Interviewer: The target is a bacterial thiamine-binding protein domain-containing protein.

Its sequence: MAIVEISVAPLGTGEGGVSRYVAACVELVKASGLNYELTPMGTVIEGEIDELFPLLQRMHEAPFGMAAQRVSTLIKLDDRRDGAAHDLKGKVAVVEDRMKTHPNG

The starting nanobody, numbered sequentially along the chain: QVQLQESGGGLVQAGGSLRLSCAASGSFISLFDMGWYRQAPGKEREFVAGIDWLGKTDYADSVKGRFTISRDNAKNTVYLQMNSLKPEDTAVYYCAVAILLKFNFGNIPKAKIVYWGQGTQVTVSS

The two are predicted to dock like this:
Amino acid sequence: MAIVEISVAPLGTGEGGVSRYVAACVELVKASGLNYELTPMGTVIEGEIDELFPLLQRMHEAPFGMAAQRVSTLIKLDDRRDGAAHDLKGKVAVVEDRMKTHPNG
Amino acid sequence: QVQLQESGGGLVQAGGSLRLSCAASGSFISLFDMGWYRQAPGKEREFVAGIDWLGKTDYADSVKGRFTISRDNAKNTVYLQMNSLKPEDTAVYYCAVAILLKFNFGNIPKAKIVYWGQGTQVTVSS
């Protein structure tokens, strides 16, 4: 099970084009049925590697199909296979517990 | 909102041919996989043919060599050319838009179906 954060940034497009690129990426993630969360900096998605990578490729490609000529994409992947919980809720819960047990940082 | 409209169904003699079309309304359809499924009376809906967003195709064993799937992304349309039709091909044929299509050569592929069409009847008389 892996968690990925992806940020797709079309470069050199008109100002009105960014929202439609975001809409295309959101439609792809919604359609995948994978757990996800939209953030101000990108999209966090939970899934298996063989589900995530085909989805990430489509998200990167979406702006090119909408007249973009250059896309900068950042991907951070964390893949855990030791049997511990590795989902969006689990990662947030671990951080919150550490903050409670170490209030000074 | 995506809408799928199938056309080209009808009555045909065994050995004949039909071409089904499915026009999809909406933006971004070229980023999705598309396919055809069918359902005969009293049976479960079954995979017929699929084409992924990169143009790779796969077919159910029962139609391989007789049916050809293709797509035209400029028209958001997928086609199913059905040749050498048999009475066993009689069914309602459904167009589908999918994602994460994983071909399994002769077995039912894994896919997440996002939208279904309303279906078009194909009847093959002996």

Designer: All the structures and changes in binding here are computed, not measured.

Interviewer: What is the expected affinity change for a nanobody mutant with Phe32→Ile, Asp33→Tyr and Trp53→Arg?

Designer: A large decrease from the reference, our best design so far, which here is the starting nanobody. There, Phe32 packs against target Leu28 and Ala31, Asp33 forms a salt bridge with target Arg58, and Trp53 lies against target Gln57, Arg58 and Glu61. The mutant has no reliable pose, and the three substitutions can't be separated.

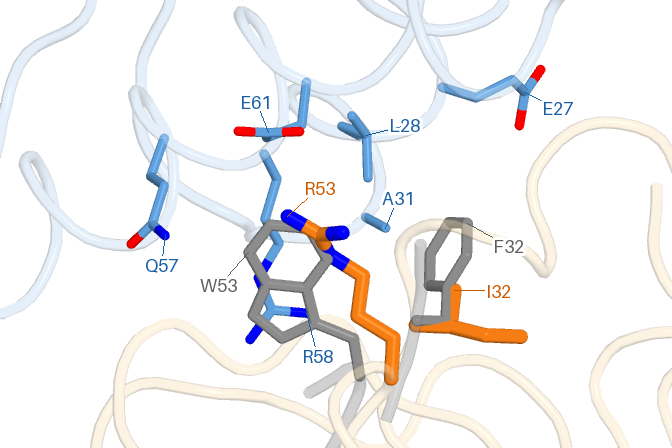
Trp53→Arg and Phe32→Ile laid onto the reference pose near target Leu28, Ala31, Arg58 and Glu61, with old side chains gray, new ones orange and target residues blue. Throughout, dashed lines are the polar contacts of just the one model drawn; a bond that most other predictions lack is treated as absent in the text.

Interviewer: Is Leu100→Ile bad news for predicted binding?

Designer: No, neither good nor bad. Leu100 only grazes target Arg58. Ile100 hydrogen-bonds to it through the backbone, and binder Tyr115 gains a hydrogen bond to target Glu27, but these bring no clear benefit. The reference stays.

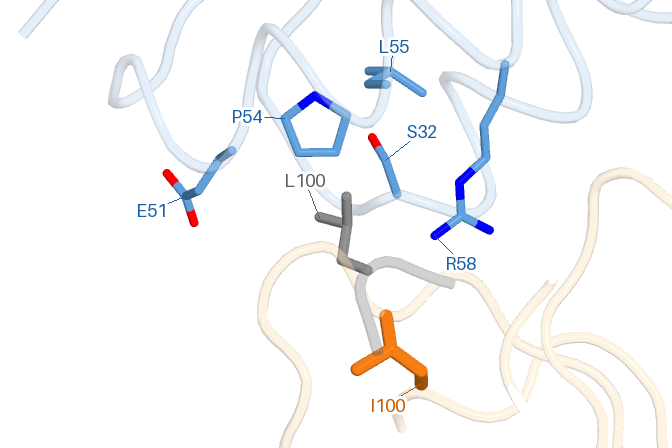
Leu100→Ile near target Pro54, Leu55 and Arg58.

Interviewer: Do Phe28→Trp, Phe32→His and Leu101→Val together improve predicted binding?

Designer: No, they make it worse. Binder Phe28 covers target Ala23, Ala24, Glu27 and Met66, while Trp keeps only Ala24 and Met66. His32 gives up the packing on target Leu28 and Ala31 and just brushes Arg58. Val101 reaches target Ser32, Leu34 and Glu51, where Leu had no steady contact, but the lost hydrophobic packing may outweigh that.

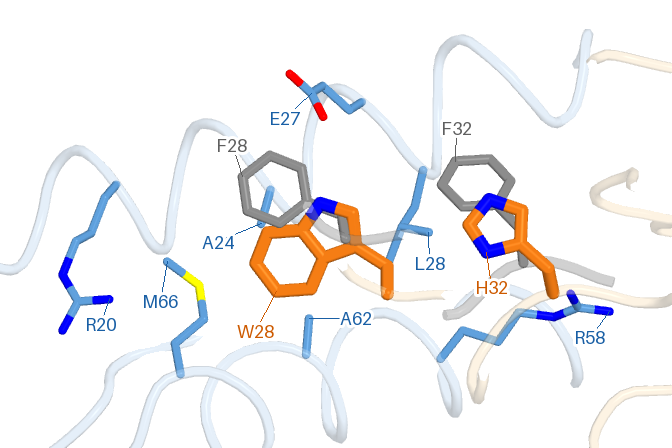
Phe28→Trp and Phe32→His among target Ala24, Glu27, Leu28, Arg58 and Met66.

Interviewer: In which direction do Phe28→Thr, Ala98→Trp and Leu100→Tyr push predicted binding?

Designer: Downward. The small, polar Thr28 loses all of the phenyl ring's packing. Ala98 scarcely meets target Arg58, and Trp there finds no lasting partner. Tyr100 makes a backbone hydrogen bond to Arg58, while binder Ser27 and Phe32 pick up target Glu27. Losing the ring is a plausible cause, though it isn't isolated.

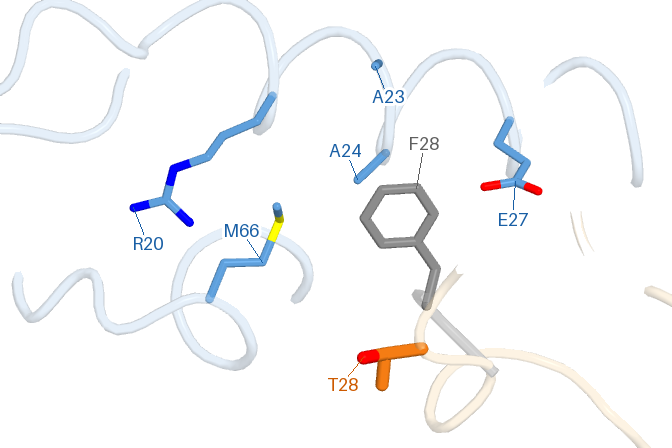
Phe28→Thr beside target Ala23, Ala24, Glu27 and Met66.

Interviewer: What affinity change is expected for Trp53→Ser?

Designer: A large decrease. The broad indole in CDR2 spans target Gln57, Arg58 and Glu61, whereas Ser hardly reaches Arg58. Elsewhere, binder Leu31 shifts from target Leu28 to Ala24, and binder Lys102 loses its packing and salt bridge with target Asp50. I infer that the ring both covers those long polar side chains and steadies the whole pose.

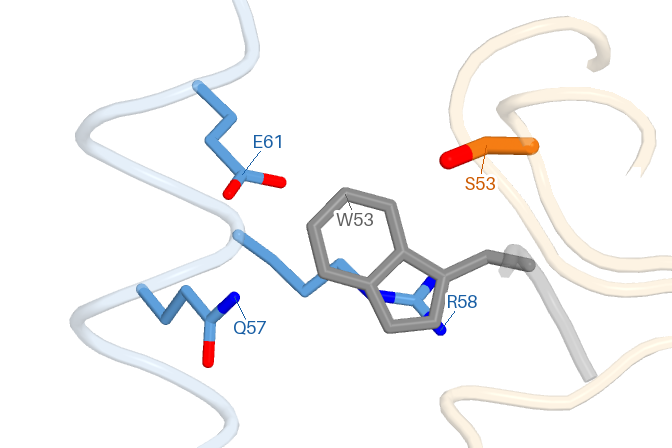
Trp53→Ser facing target Gln57, Arg58 and Glu61.

Interviewer: Is Tyr115→Phe bad news in the predictions?

Designer: No, it makes little difference. Tyr115 in CDR3 has only a marginal contact with target Glu27, and Phe has no steady one. The hydroxyl seems dispensable, and the reference is unchanged.

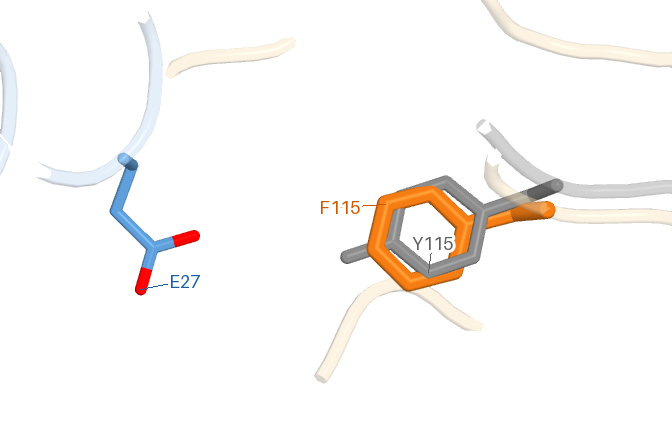
Tyr115→Phe near target Glu27.

Interviewer: Does Asp33→Tyr alone improve modelled binding?

Designer: No, it makes it far worse. The short carboxylate in CDR1 pairs with target Arg58, and with a bulky, neutral Tyr in its place the nanobody finds no convincing pose. That salt bridge probably anchors the interface. This substitution could by itself account for the first mutant's result.

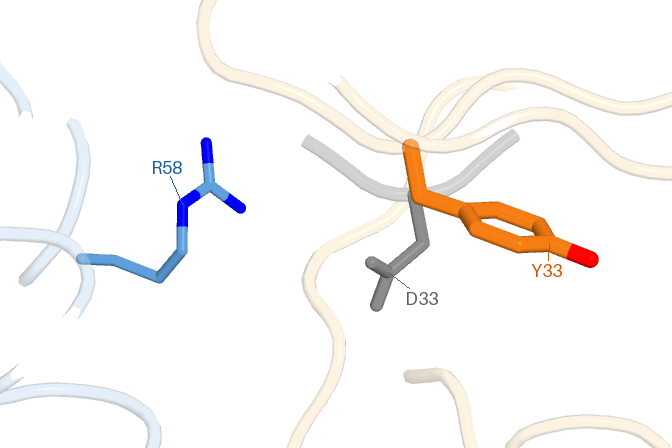
Asp33→Tyr next to target Arg58.

Interviewer: Which way do Leu31→Phe, Asp33→Glu and Lys112→Arg push predicted binding?

Designer: Steeply downward. Phe31 keeps Leu's backbone hydrogen bond to target Arg58 and its packing on Ala62, but loses target Leu28. Glu33 still bridges to Arg58, and Arg112, like Lys, only skims the target around Ser32. So keeping the charge pair isn't enough. The longer acid or the bulkier Phe may spoil the fit, but I can't say which.

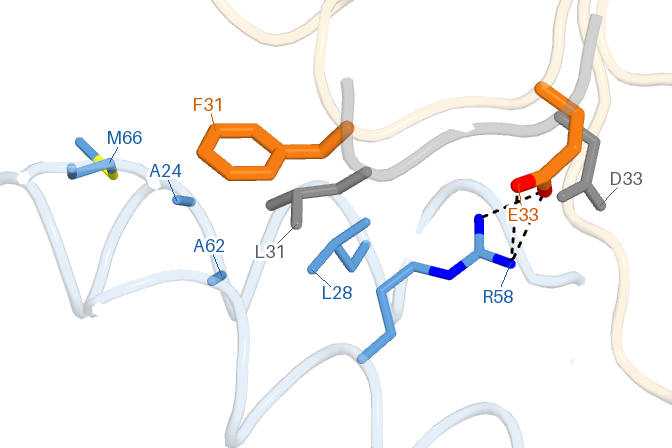
Leu31→Phe and Asp33→Glu with target Leu28, Arg58 and Ala62.

Interviewer: What is the expected affinity change with Leu31→Val, Asp33→Thr and Ile99→Glu?

Designer: A large decrease, with no trustworthy pose. Val shortens the side chain that meets target Leu28 and Ala62, and Thr removes the charge that pairs with Arg58. Glu puts a charge where Ile99 packs against target Ala31, Ser32 and Arg58. The missing Asp is a natural suspect, though the others may contribute.

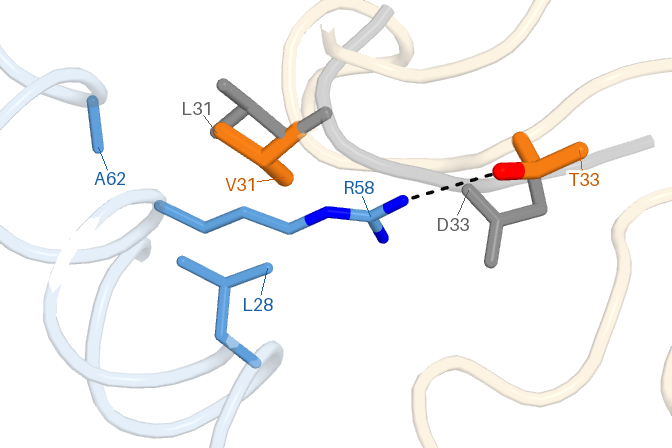
Leu31→Val and Asp33→Thr near target Leu28, Arg58 and Ala62.

Interviewer: Are Leu31→Val, Phe32→Glu and Trp53→Phe bad news for predicted binding?

Designer: Yes, very bad news. Val31 stays engaged, keeping the backbone hydrogen bond and packing on target Leu28, Arg58 and Glu61. But Glu32 abandons target Leu28 and Ala31, a nonpolar patch ill suited to a carboxylate, and Phe53 covers target Gln57 and Arg58 without reaching Glu61. Either loss could matter.

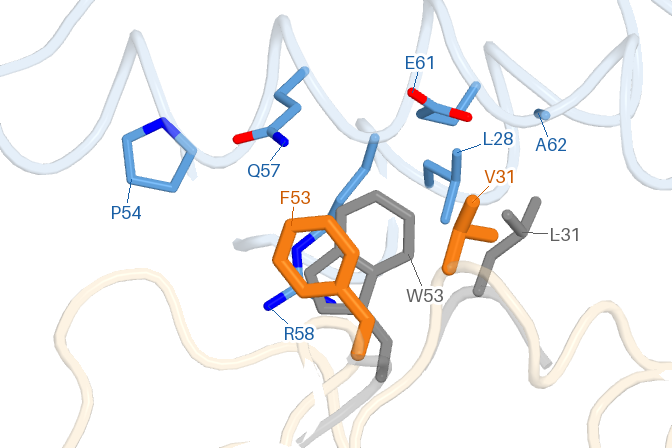
Leu31→Val and Trp53→Phe with target Leu28, Gln57, Arg58 and Glu61.

Interviewer: Do Leu31→Val, Phe32→Tyr and Ile99→Leu improve predicted binding?

Designer: Yes, and this mutant becomes the reference. Leu99 keeps Ile's contacts with target Ala31, Ser32 and Arg58 and adds Leu28. Val31 retains the old contacts and adds target Glu61, while Tyr32 holds target Leu28 but releases Ala31. Binder Leu101 gains target Pro54, and binder Phe28 loses Glu27. All three new side chains meet target Leu28, which suggests better packing around it, though this mutant can't apportion the credit.

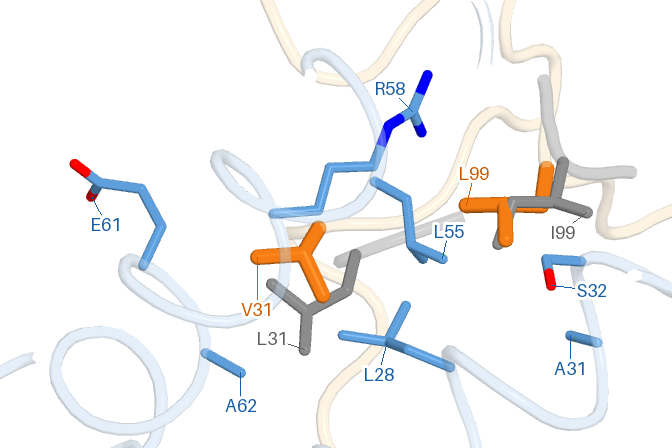
Ile99→Leu and Leu31→Val around target Leu28, Ala31, Ser32, Arg58 and Ala62.

Interviewer: In which direction does Gly106→Arg push computed binding?

Designer: Upward, so it joins the previous three substitutions in the reference. The contacts don't explain why. Neither Gly nor Arg at this CDR3 position touches the target steadily. The mutant even loses binder Leu100's backbone hydrogen bond to target Arg58, Leu101's packing on target Glu51 and Lys102's salt bridge with target Asp50. An effect on loop shape or overall charge is only a guess.

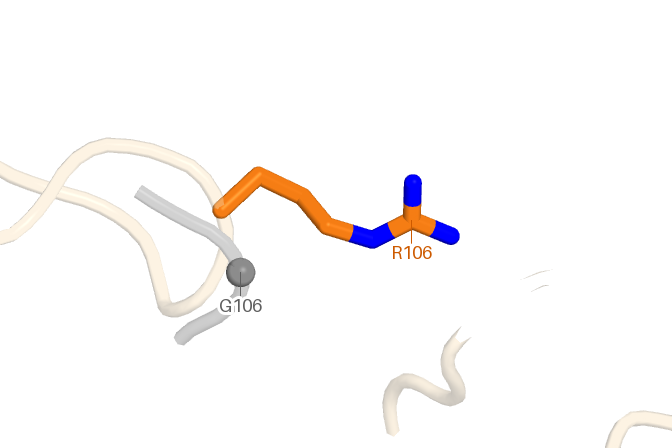
Gly106→Arg, with no target residue close enough to be drawn.

Interviewer: What affinity change is expected from Phe28→Val, Trp53→Arg and Leu101→Phe?

Designer: A large decrease. Arg53 hydrogen-bonds to target Gln57, but loses Glu61 and sets a positive charge beside Arg58, which probably repels it. Val28 keeps target Met66 and adds Gly65. Phe101 keeps target Ser32 but trades Pro54 and Leu55 for Glu51, and binder Lys102 leaves target Asp50. New hydrogen bonds from binder Leu100 and Tyr115 don't make up the difference.

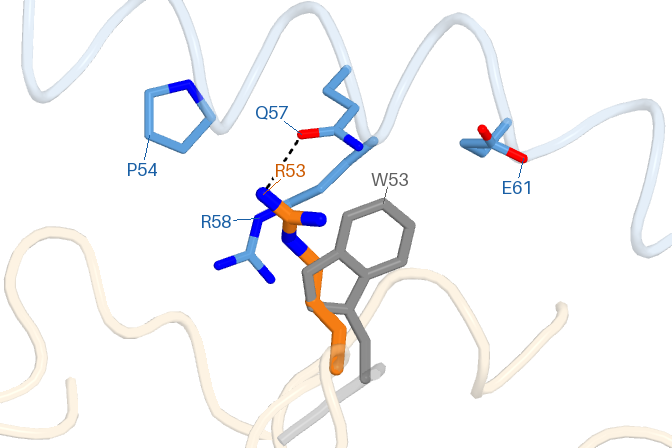
Trp53→Arg beside target Pro54, Gln57, Arg58 and Glu61.

Interviewer: Is Leu99→Val bad news for modelled binding?

Designer: Yes, it's bad news. The shorter Val still meets target Ala31, Ser32 and Arg58, but no longer reaches Leu28. The neighbors adjust too: binder Leu100 regains its backbone hydrogen bond to Arg58, and Leu101 picks up target Leu34 and Glu51. Leucine's reach or shape seems to count for more than those additions.

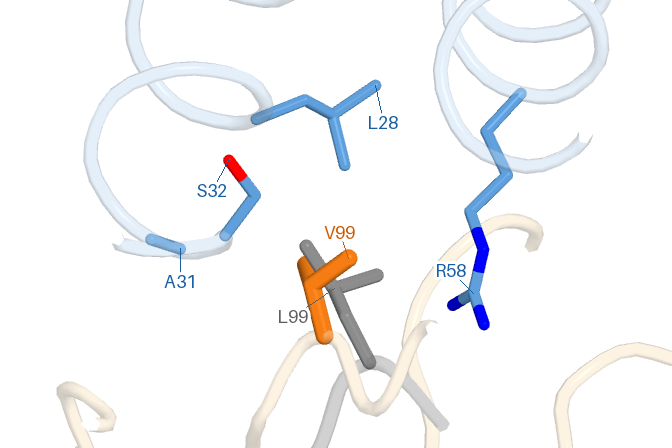
Leu99→Val against target Leu28, Ala31, Ser32 and Arg58.

Interviewer: Does Ser27→Phe improve predicted binding?

Designer: No, it's roughly neutral, so Ser stays. Neither side chain at this CDR1 position makes lasting contact with the target, and a hydrophobic ring presumably gains little with nothing to pack against.

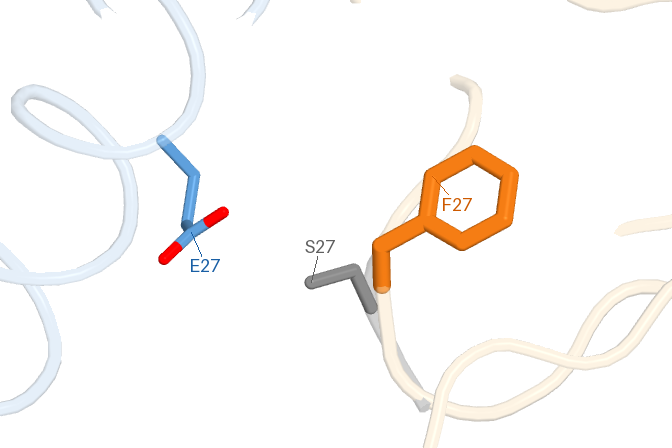
Ser27→Phe near target Glu27.

Interviewer: Which way does the reversion Leu99→Ile push predicted binding?

Designer: Downward. Ile touches the same target residues as Leu, including Leu28, so reach alone can't be the explanation. Binder Leu100 and Leu101 gain the same contacts as with Val. Ile and Val both branch right next to the backbone, whereas Leu branches one carbon farther out, and I infer that this shape seats CDR3 better. It also suggests that Leu99 contributes to the three-substitution gain.

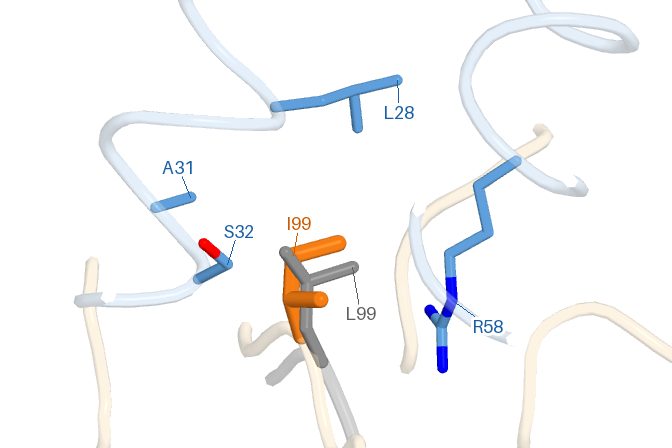
Leu99→Ile against target Leu28, Ala31, Ser32 and Arg58.

Interviewer: What is the expected affinity change for Leu101→Gly?

Designer: A decrease. In the reference, Leu101 packs against target Ser32, Pro54 and Leu55. Gly has no side chain to fill that space and makes only a glancing contact with Arg58. Binder Lys102 also comes away from target Asp50 and Glu51, so the leucine probably holds this stretch of loop down.

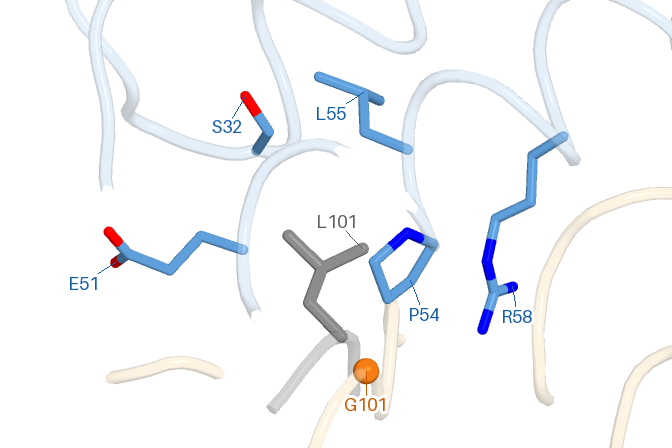
Leu101→Gly near target Ser32, Pro54, Leu55 and Arg58.

Interviewer: Are Tyr32→His, Leu100→Phe and Leu101→Asn bad news for predicted binding?

Designer: Yes, very much so, and no dependable pose emerges. His replaces the larger ring on target Leu28, Phe adds bulk at a position that hardly meets Arg58, and Asn puts a polar amide where Leu contacts target Pro54 and Leu55. Weakening two hydrophobic contacts at once is a plausible cause, but no one substitution can be blamed.

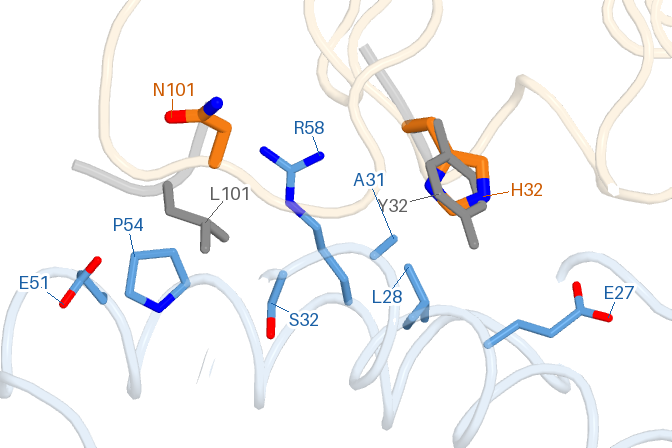
Leu101→Asn and Tyr32→His laid onto the reference pose near target Leu28, Ala31, Ser32 and Pro54.

Interviewer: Which design comes out best overall?

Designer: The one carrying Leu31→Val, Phe32→Tyr, Ile99→Leu and Gly106→Arg. It is predicted to bind far better than the starting nanobody, with a confidently modelled interface.

Its sequence: QVQLQESGGGLVQAGGSLRLSCAASGSFISVYDMGWYRQAPGKEREFVAGIDWLGKTDYADSVKGRFTISRDNAKNTVYLQMNSLKPEDTAVYYCAVALLLKFNFRNIPKAKIVYWGQGTQVTVSS

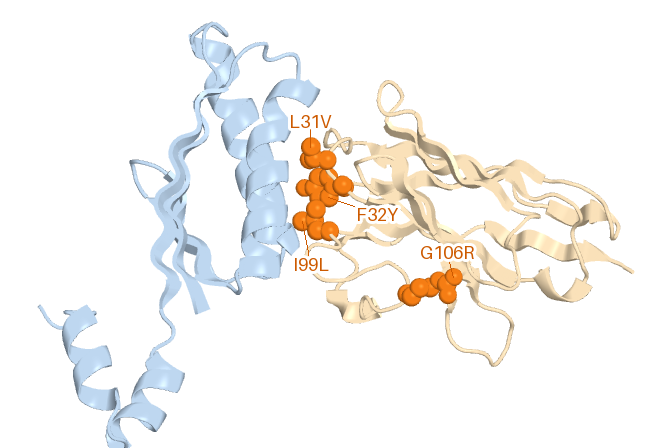
The whole final complex, with the target pale blue, the binder pale orange and the side chains that differ from the start as orange spheres.

Interviewer: What does this target want from a binder?

Designer: The predictions favor a binder built around two residues on the target's helices, Arg58 and Leu28. Arg58 is best met by Asp at binder position 33, the broad ring of Trp53 and a backbone hydrogen bond from position 31. Around target Leu28, the favored set is Val31, Tyr32 and Leu99, with the evidence clearest for Leu over Ile or Val at 99. Binder Leu101 supplies hydrophobic packing on target Pro54 and Leu55. At the edges, binder Phe28 rests on target Met66, Val114 on Ala31, and Lys102 on Asp50 and Glu51. Arg106 is favored too, without an evident contact.

The predictions argue against losing the acid at binder position 33, shrinking Trp53 or stripping the side chain from 101. On the weaker evidence of combined substitutions, they also disfavor a positive charge beside target Arg58, and His or Glu at binder position 32. The single substitutions at binder positions 27, 100 and 115 change little, and extra hydrogen bonds alone don't signal stronger predicted binding.